Designing a minibinder against a DUF7674 domain-containing protein

How can a small helical protein grip a surface that mixes charged groups, hydroxyls and aromatic rings? Polar groups give up water when an interface closes over them, so they need well-placed replacement partners, while rings need something to rest against. That was the problem posed by this site on a DUF7674 domain-containing protein from Alteromonadales.

Target sequence: MSKIVIRRFLKDITQHFPEAVPLMEQHEKWAYTSRFEAFSELTNQAFNSGDIDKAIAYLNYMSDKFESASGIEAEYIDVYYVEHLFFSCTTQGIDLGWSLVPKNLQQLYINFHGLAPNKKL

Starting binder, 77 residues: SEEILQEMAALLAELQAQVKAHDYKSNADKYAAKGLHKMATDLYNKVVDEELSEEERQATIDEFFSLIAQLIAILQQ

This is the structural model for those sequences.
């Protein structure tokens, strides 16, 4: 049951990172894609504020989950976490954050966006 | 009803592959298609996981298929 898997994944995120709860609770309980994107936005906030320790913790958590993920979990990490990284980030947040992104997640990012967020045209 | 839920899930899976593979004419179309698929996914989750009145359940299913129609229109460009 793919829905149970994602509900458990969202709960696991909030258990590891209680600070994700306020952002996720801006969305309905059934809005799994939006709640998942809220964790990506939390990571973007860490980039913008220069909170390197939190940024690394969030990114390593998702990188580890992606290494063991299959099916719907991998889709959510790819589509609703990685694609959303660096949305509304400052130039400083992008410059800080890109080198912190683990290689497996960097590959997903480049596969969708075409290039790293700190590259010119 | 159960058959409708299975149809909705199958459409979401098929269209996700098409959304990722489609050669969009613009970034605006790309993000519109992704947004439509995302919203449709969450409406499906609402139908499956929430106790809805018959009226609200039908309205949610109708909205789902409306978003799917808009998505297909983009993917046919």
């Amino acid at each position: 049951m793919s829905k149970i898997v994602i509900r458990r994944f969202l709960k696991d995120i909030t258990q590891h990172f209680p600070e994700a709860v306020p952002l996720m609770e801006q969305h309905e309980k059934w809005a799994y894609t939006s709640r998942f994107e809220a964790f990506s936005e939390l990571t973007n906030q860490a980039f913008n504020s220069g909170d390197i320790d939190k940024a690394i913790a969030y990114l390593n958590y998702m990188s580890d989950k992606f290494e063991s993920a299959s099916g719907i979990e991998a889709e959510y990490i790819d589509v609703y976490y990685v694609e959303h990284l660096f949305f509304s980030c400052t130039t400083q947040g992008i410059d800080l954050g890109w080198s912190l992104v683990p290689k497996n997640l960097q590959q997903l990012y480049i596969n969708f966006h075409g290039l790293a967020p700190n590259k010119k045209l | 009803s159960e058959e409708i839920l299975q149809e909705m899930a199958a459409l979401l899976a098929e269209l996700q592959a098409q959304v990722k593979a489609h050669d969009y004419k613009s970034n605006a179309d790309k993000y519109a298609a992704k947004g439509l698929h995302k919203m449709a996914t969450d409406l499906y989750n609402k139908v499956v996981d929430e106790e809805l009145s018959e009226e609200e359940r039908q309205a949610t299913i109708d909205e789902f298929f409306s978003l799917i129609a808009q998505l297909i229109a983009i993917l046919q460009q």

All structures and outcomes here were computed, and none was confirmed by experiment. In the starting model, the binder's helix 2 made most of the contacts, running past target Trp30, Tyr32, Thr33 and Glu37, while helix 1 reached target Glu75 and Asp78. A script chose the substitutions and applied each set to the running best.

Design 1. The D42V, D49Y variant was predicted to perform far worse than the starting binder. Both positions lay in helix 2. Binder Asp42 had hydrogen bonded to the backbone of target Tyr32 and Thr33 and to the Thr33 side chain, and binder Asp49 to Tyr32. Valine's side chain cannot hydrogen bond, which may have mattered, but the variant could not be placed reliably on the target and neither substitution could be blamed alone.

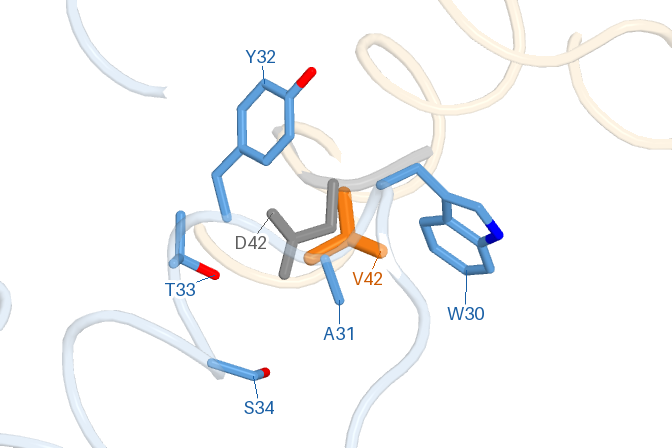
D42V near target Trp30 through Ser34, with the variant overlaid on the earlier pose (old side chain gray, new one orange, target residues blue). Each close-up shows one of several predicted models, with close polar atoms joined by dashes; the text counts only contacts that most of the models share.

Design 2. Next came M39R and K46R in helix 2, which helped predicted binding and became the running best. Binder position 39 had no persistent target contact as either methionine or arginine, and Arg46 lay against target Trp30 as the lysine had. Arginine's flat guanidinium group can suit an aromatic ring, but the contacts did not explain the gain.

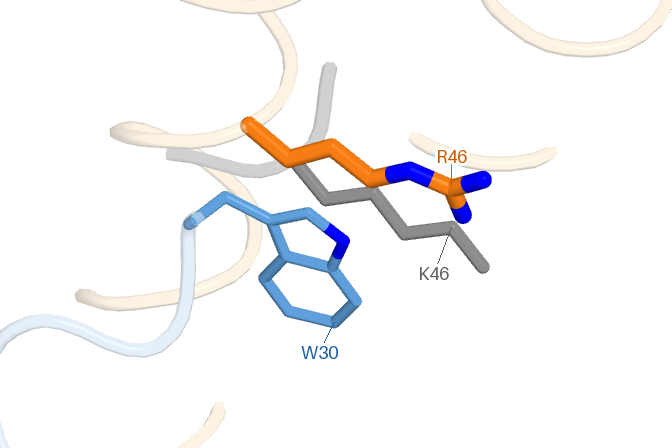
K46R beside target Trp30.

Design 3. The model said K38F with D42S greatly weakened the interface, so both were dropped. Binder Lys38, in helix 2, had formed a salt bridge with target Glu37, hydrogen bonded to Ser34 and rested against Thr33 and Tyr80. Phenylalanine offers no charge, and serine is shorter than aspartate and neutral. Either loss could have mattered, but no trustworthy bound arrangement emerged to inspect.

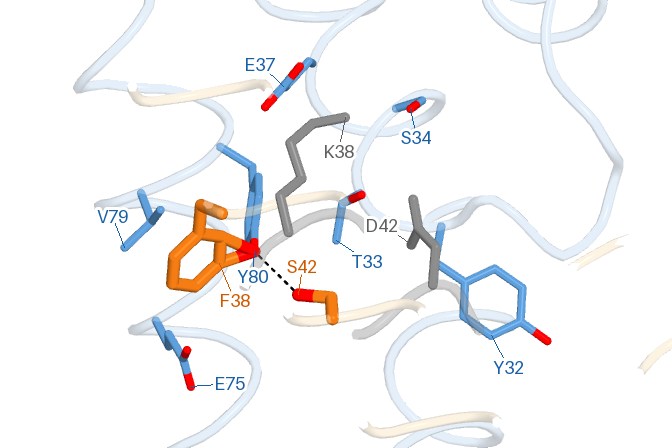
K38F and D42S, with target Thr33, Ser34, Glu37 and Tyr80.

Design 4. In the K20R variant, the modelled interaction was strengthened, giving a new running best. In helix 1, binder Lys20 had paired with target Asp78. Arginine kept that salt bridge, added one to Glu83 and lay against Val79 and Phe112. Its longer reach and broader charged end probably suited this mixed acidic and nonpolar patch. Elsewhere, binder Tyr31 met target Phe87, and binder Arg39 paired with target Glu28.

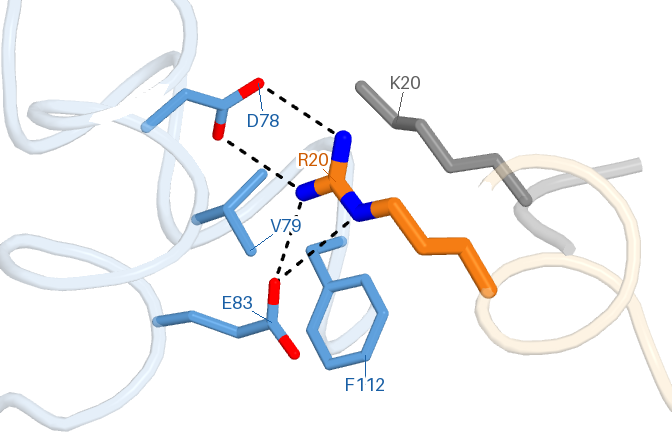
K20R among target Asp78, Val79, Glu83 and Phe112.

Design 5. Against the target, the R39K, T41W variant was predicted to do far worse than the running best. In helix 2, Trp41 extended the threonine's contact with target Thr33 to Ile72, Glu75, Tyr76 and Tyr80. However, Lys39 lost arginine's hold on target Glu28 and Trp30, and binder Asp49 and Glu50 lost salt bridges to target Arg7 and Lys29. The extra packing apparently did not repay those losses, though the two substitutions were never separated.

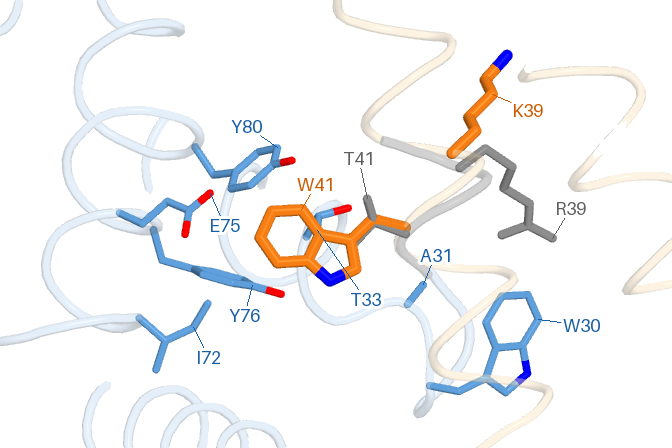
T41W and R39K, with target Trp30, Thr33, Ile72, Tyr76 and Tyr80.

Design 6. Restoring two lysines with R20K and R46K hurt predicted binding, so the arginines stayed. Binder Lys20 held target Asp78 but gave up Glu83, Val79 and Phe112, while Lys46 still touched target Trp30. Since the charges were unchanged, side-chain shape was the likely issue, with the visible losses pointing toward position 20.

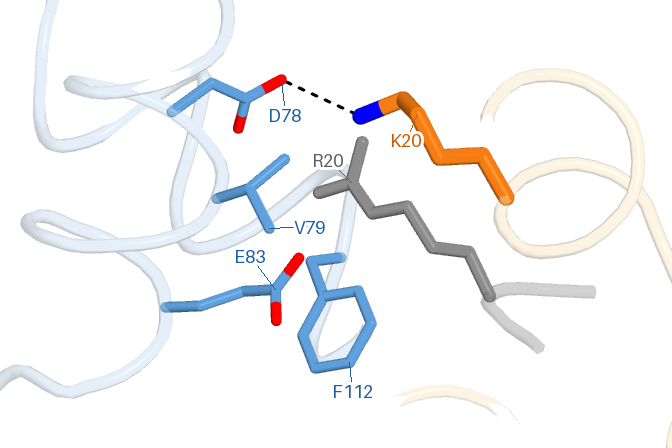
R20K with target Asp78, Val79, Glu83 and Phe112.

Design 7. According to the model, D42E weakened the interface, and it was not kept. Binder Asp42 had been hydrogen bonding to the target backbone from Tyr32 through Ser34, at the start of a helix, where exposed amides welcome a carboxylate. Glutamate kept the Thr33 and Ser34 side chains but, along the backbone, only Ser34. Its extra methylene probably made for a less exact fit.

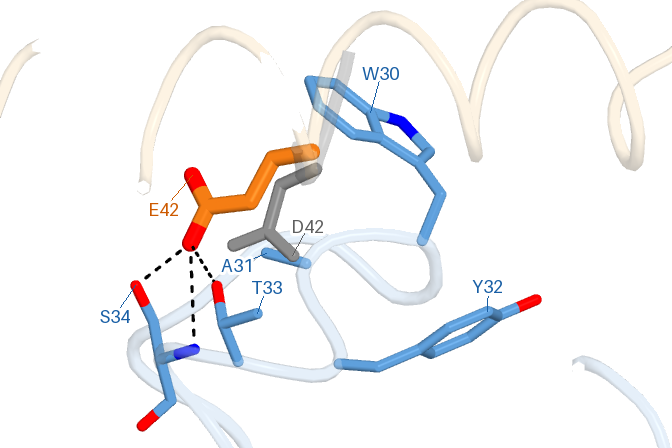
D42E beside target Trp30, Ala31, Tyr32, Thr33 and Ser34.

Design 8. With L12V and V19R in helix 1 and T41D and V48E in helix 2, the predicted interaction was strengthened, and all four entered the running best. Binder Arg19 formed a salt bridge with target Glu83, where valine had made no lasting contact. Binder Asp41 stayed against target Thr33 and added a salt bridge to Lys3. Position 12 remained out of contact, and Glu48 only grazed target Met1. The new charge pairs were plausible contributors, but this design could not apportion credit.

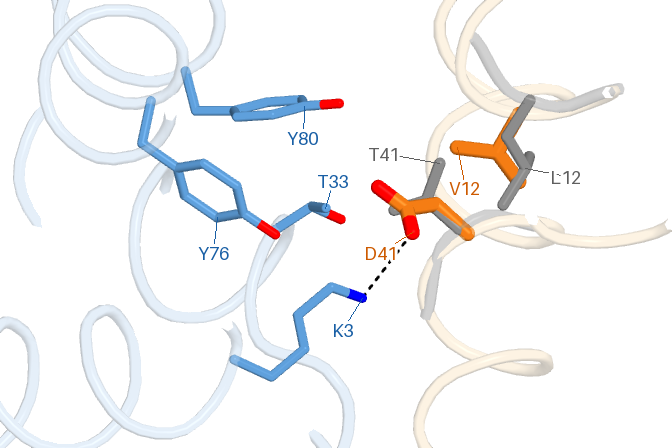
T41D and L12V, with target Lys3, Thr33, Tyr76 and Tyr80.

Design 9. The R19S, R20M variant performed far worse than the running best in the prediction. Binder Ser19 had no stable target contact, and Met20 merely brushed target Asp78. Helix 1 thus lost its salt bridges to Asp78 and Glu83, along with position 20's packing on Val79 and Phe112, suggesting that this patch needed positive partners.

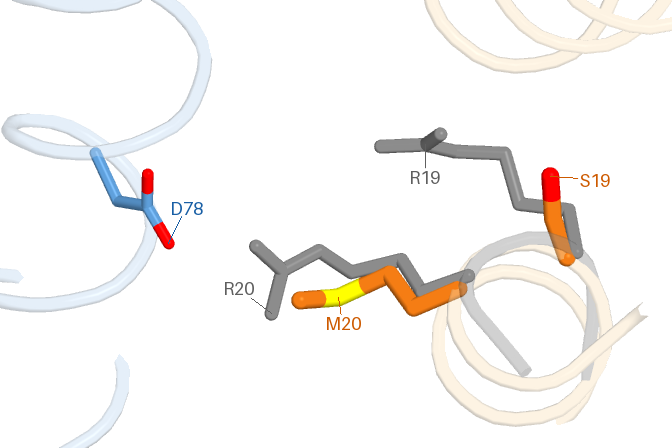
R20M and R19S near target Asp78, with the old binder overlaid on the new pose.

Design 10. R19M was evaluated alone and hurt predicted binding badly. Methionine is long and flexible but uncharged, and it did not replace the salt bridge to target Glu83. Neighbouring binder Arg20 also lost target Glu83 and Val79. This isolated the importance of Arg19, which may have helped position its neighbour as well.

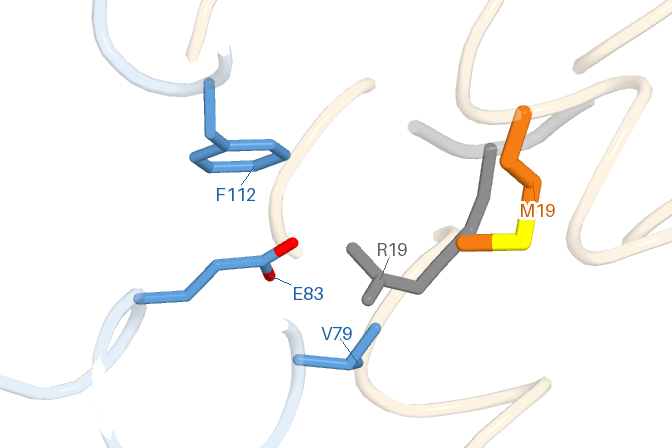
R19M near target Val79, Glu83 and Phe112.

Design 11. The model said R19L with R46L greatly weakened the interface. Binder Leu46 still rested on target Trp30, but Leu19 made no sustained contact, and binder Lys34 lost its salt bridge to target Glu37. Given the previous design, losing Arg19 could have accounted for the drop, leaving the effect of Leu46 unresolved.

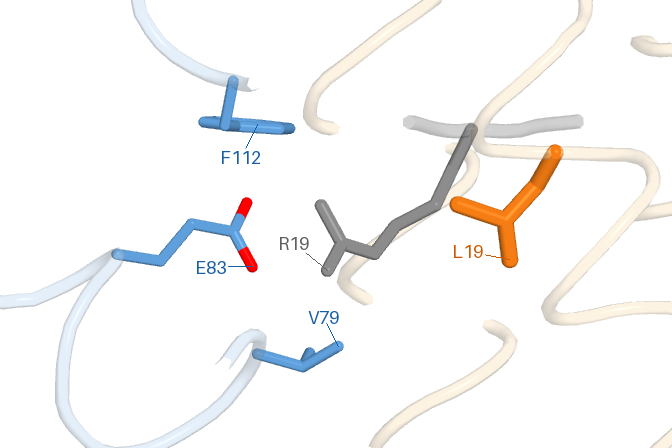
R19L near target Val79, Glu83 and Phe112.

Design 12. When D42E was tried on the newer running best, the predicted interaction was roughly preserved, and aspartate stayed. Glutamate again lost the backbone hydrogen bonds to target Tyr32 and Thr33, and now sat near the like-charged target Glu28. The contacts did not explain why it was tolerated this time. The cost of the longer side chain seemed to depend on the rest of the binder.

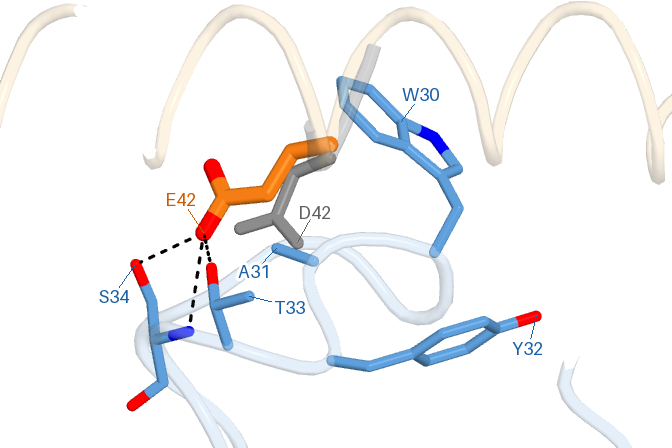
D42E with target Trp30, Ala31, Tyr32, Thr33 and Ser34.

Design 13. The Y44M, E48R variant, changed in helix 2, was predicted to outperform the running best and replaced it. Binder Met44 only skimmed target Lys3, as tyrosine had. Arg48 lay against Lys3 despite their like charges, and binder Lys38 gained packing on target Ser34. Added contact may have outweighed repulsion, but the reason was unclear and neither substitution was tested alone.

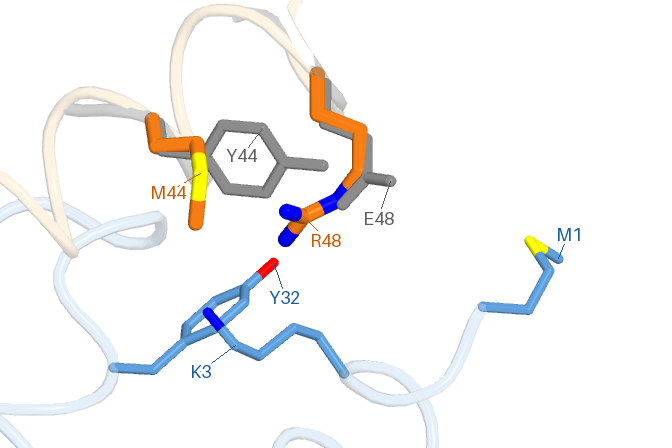
E48R and Y44M near target Met1, Lys3 and Tyr32.

Design 14. L43W, also in helix 2, hurt computed binding and was discarded. Both side chains touched target Trp30, so the larger ring found no new partner. Adjacent binder Asp42 lost its hydrogen bond to the backbone of target Ser34, hinting that the bulk disturbed the polar contacts next door.

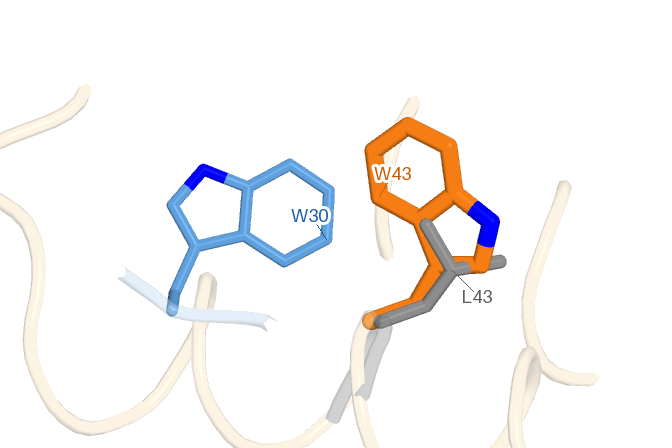
L43W beside target Trp30.

Design 15. By the model's account, R20K on its own weakened the interface, so arginine remained. This time binder Lys20 paired with both target Asp78 and Glu83, yet it again lacked the packing on Val79 and Phe112. Binder Tyr31 also lost target Phe87, as in design 6. Arginine's advantage therefore seemed to involve packing beyond its salt bridges.

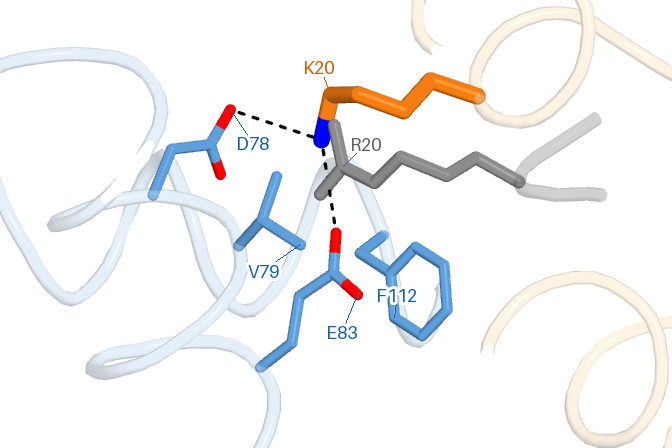
R20K among target Asp78, Val79, Glu83 and Phe112.

Design 16. In the R46E variant, the predicted interaction was weakened, and the substitution was not kept. Binder Glu46 still touched target Trp30, but binder Arg39 lost both Trp30 and its salt bridge to target Glu28. A negative charge may have suited the ring less well, or drawn Arg39 away from the target.

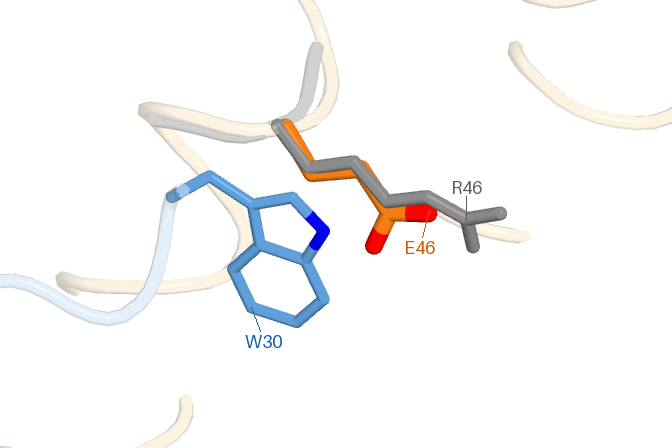
R46E beside target Trp30.

The overall best was design 13, which carried L12V, V19R, K20R, M39R, T41D, Y44M, K46R and V48R. It had a confidently modelled interface and was predicted to bind far better than the start.

Final sequence: SEEILQEMAALVAELQAQRRAHDYKSNADKYAAKGLHKRADDLMNRVRDEELSEEERQATIDEFFSLIAQLIAILQQ

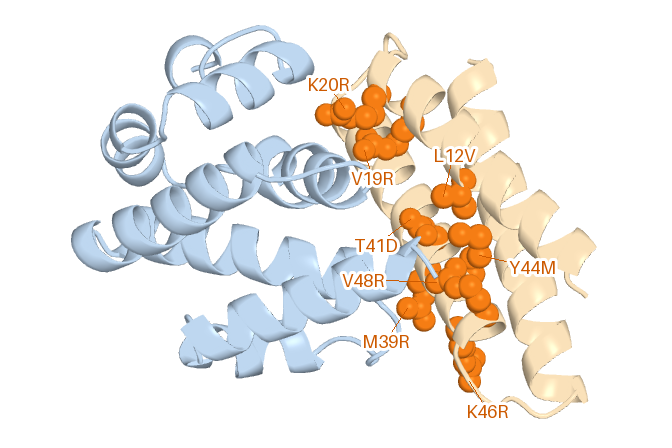
The whole final complex, with the target pale blue, the binder pale orange and side chains that differ from the start as orange spheres.

So what did this target want? Most clearly, the predictions favored arginines at binder positions 19 and 20, facing target Asp78 and Glu83, with Arg20 also lying against Val79 and Phe112. On helix 2, they favored a carboxylate at 42 for the target's Tyr32 to Ser34 backbone, with aspartate the safer choice. Around target Trp30, they preferred Leu43 to tryptophan and Arg46 to glutamate. The best model also paired binder Lys38, Arg39, Asp41 and Asp49 with target Glu37, Glu28, Lys3 and Arg7, respectively, though none of those positions was tested alone. The things to avoid, on these predictions, were uncharged side chains at 19, lysine at 20, a negative charge at 46, and added bulk that came at the expense of existing polar contacts.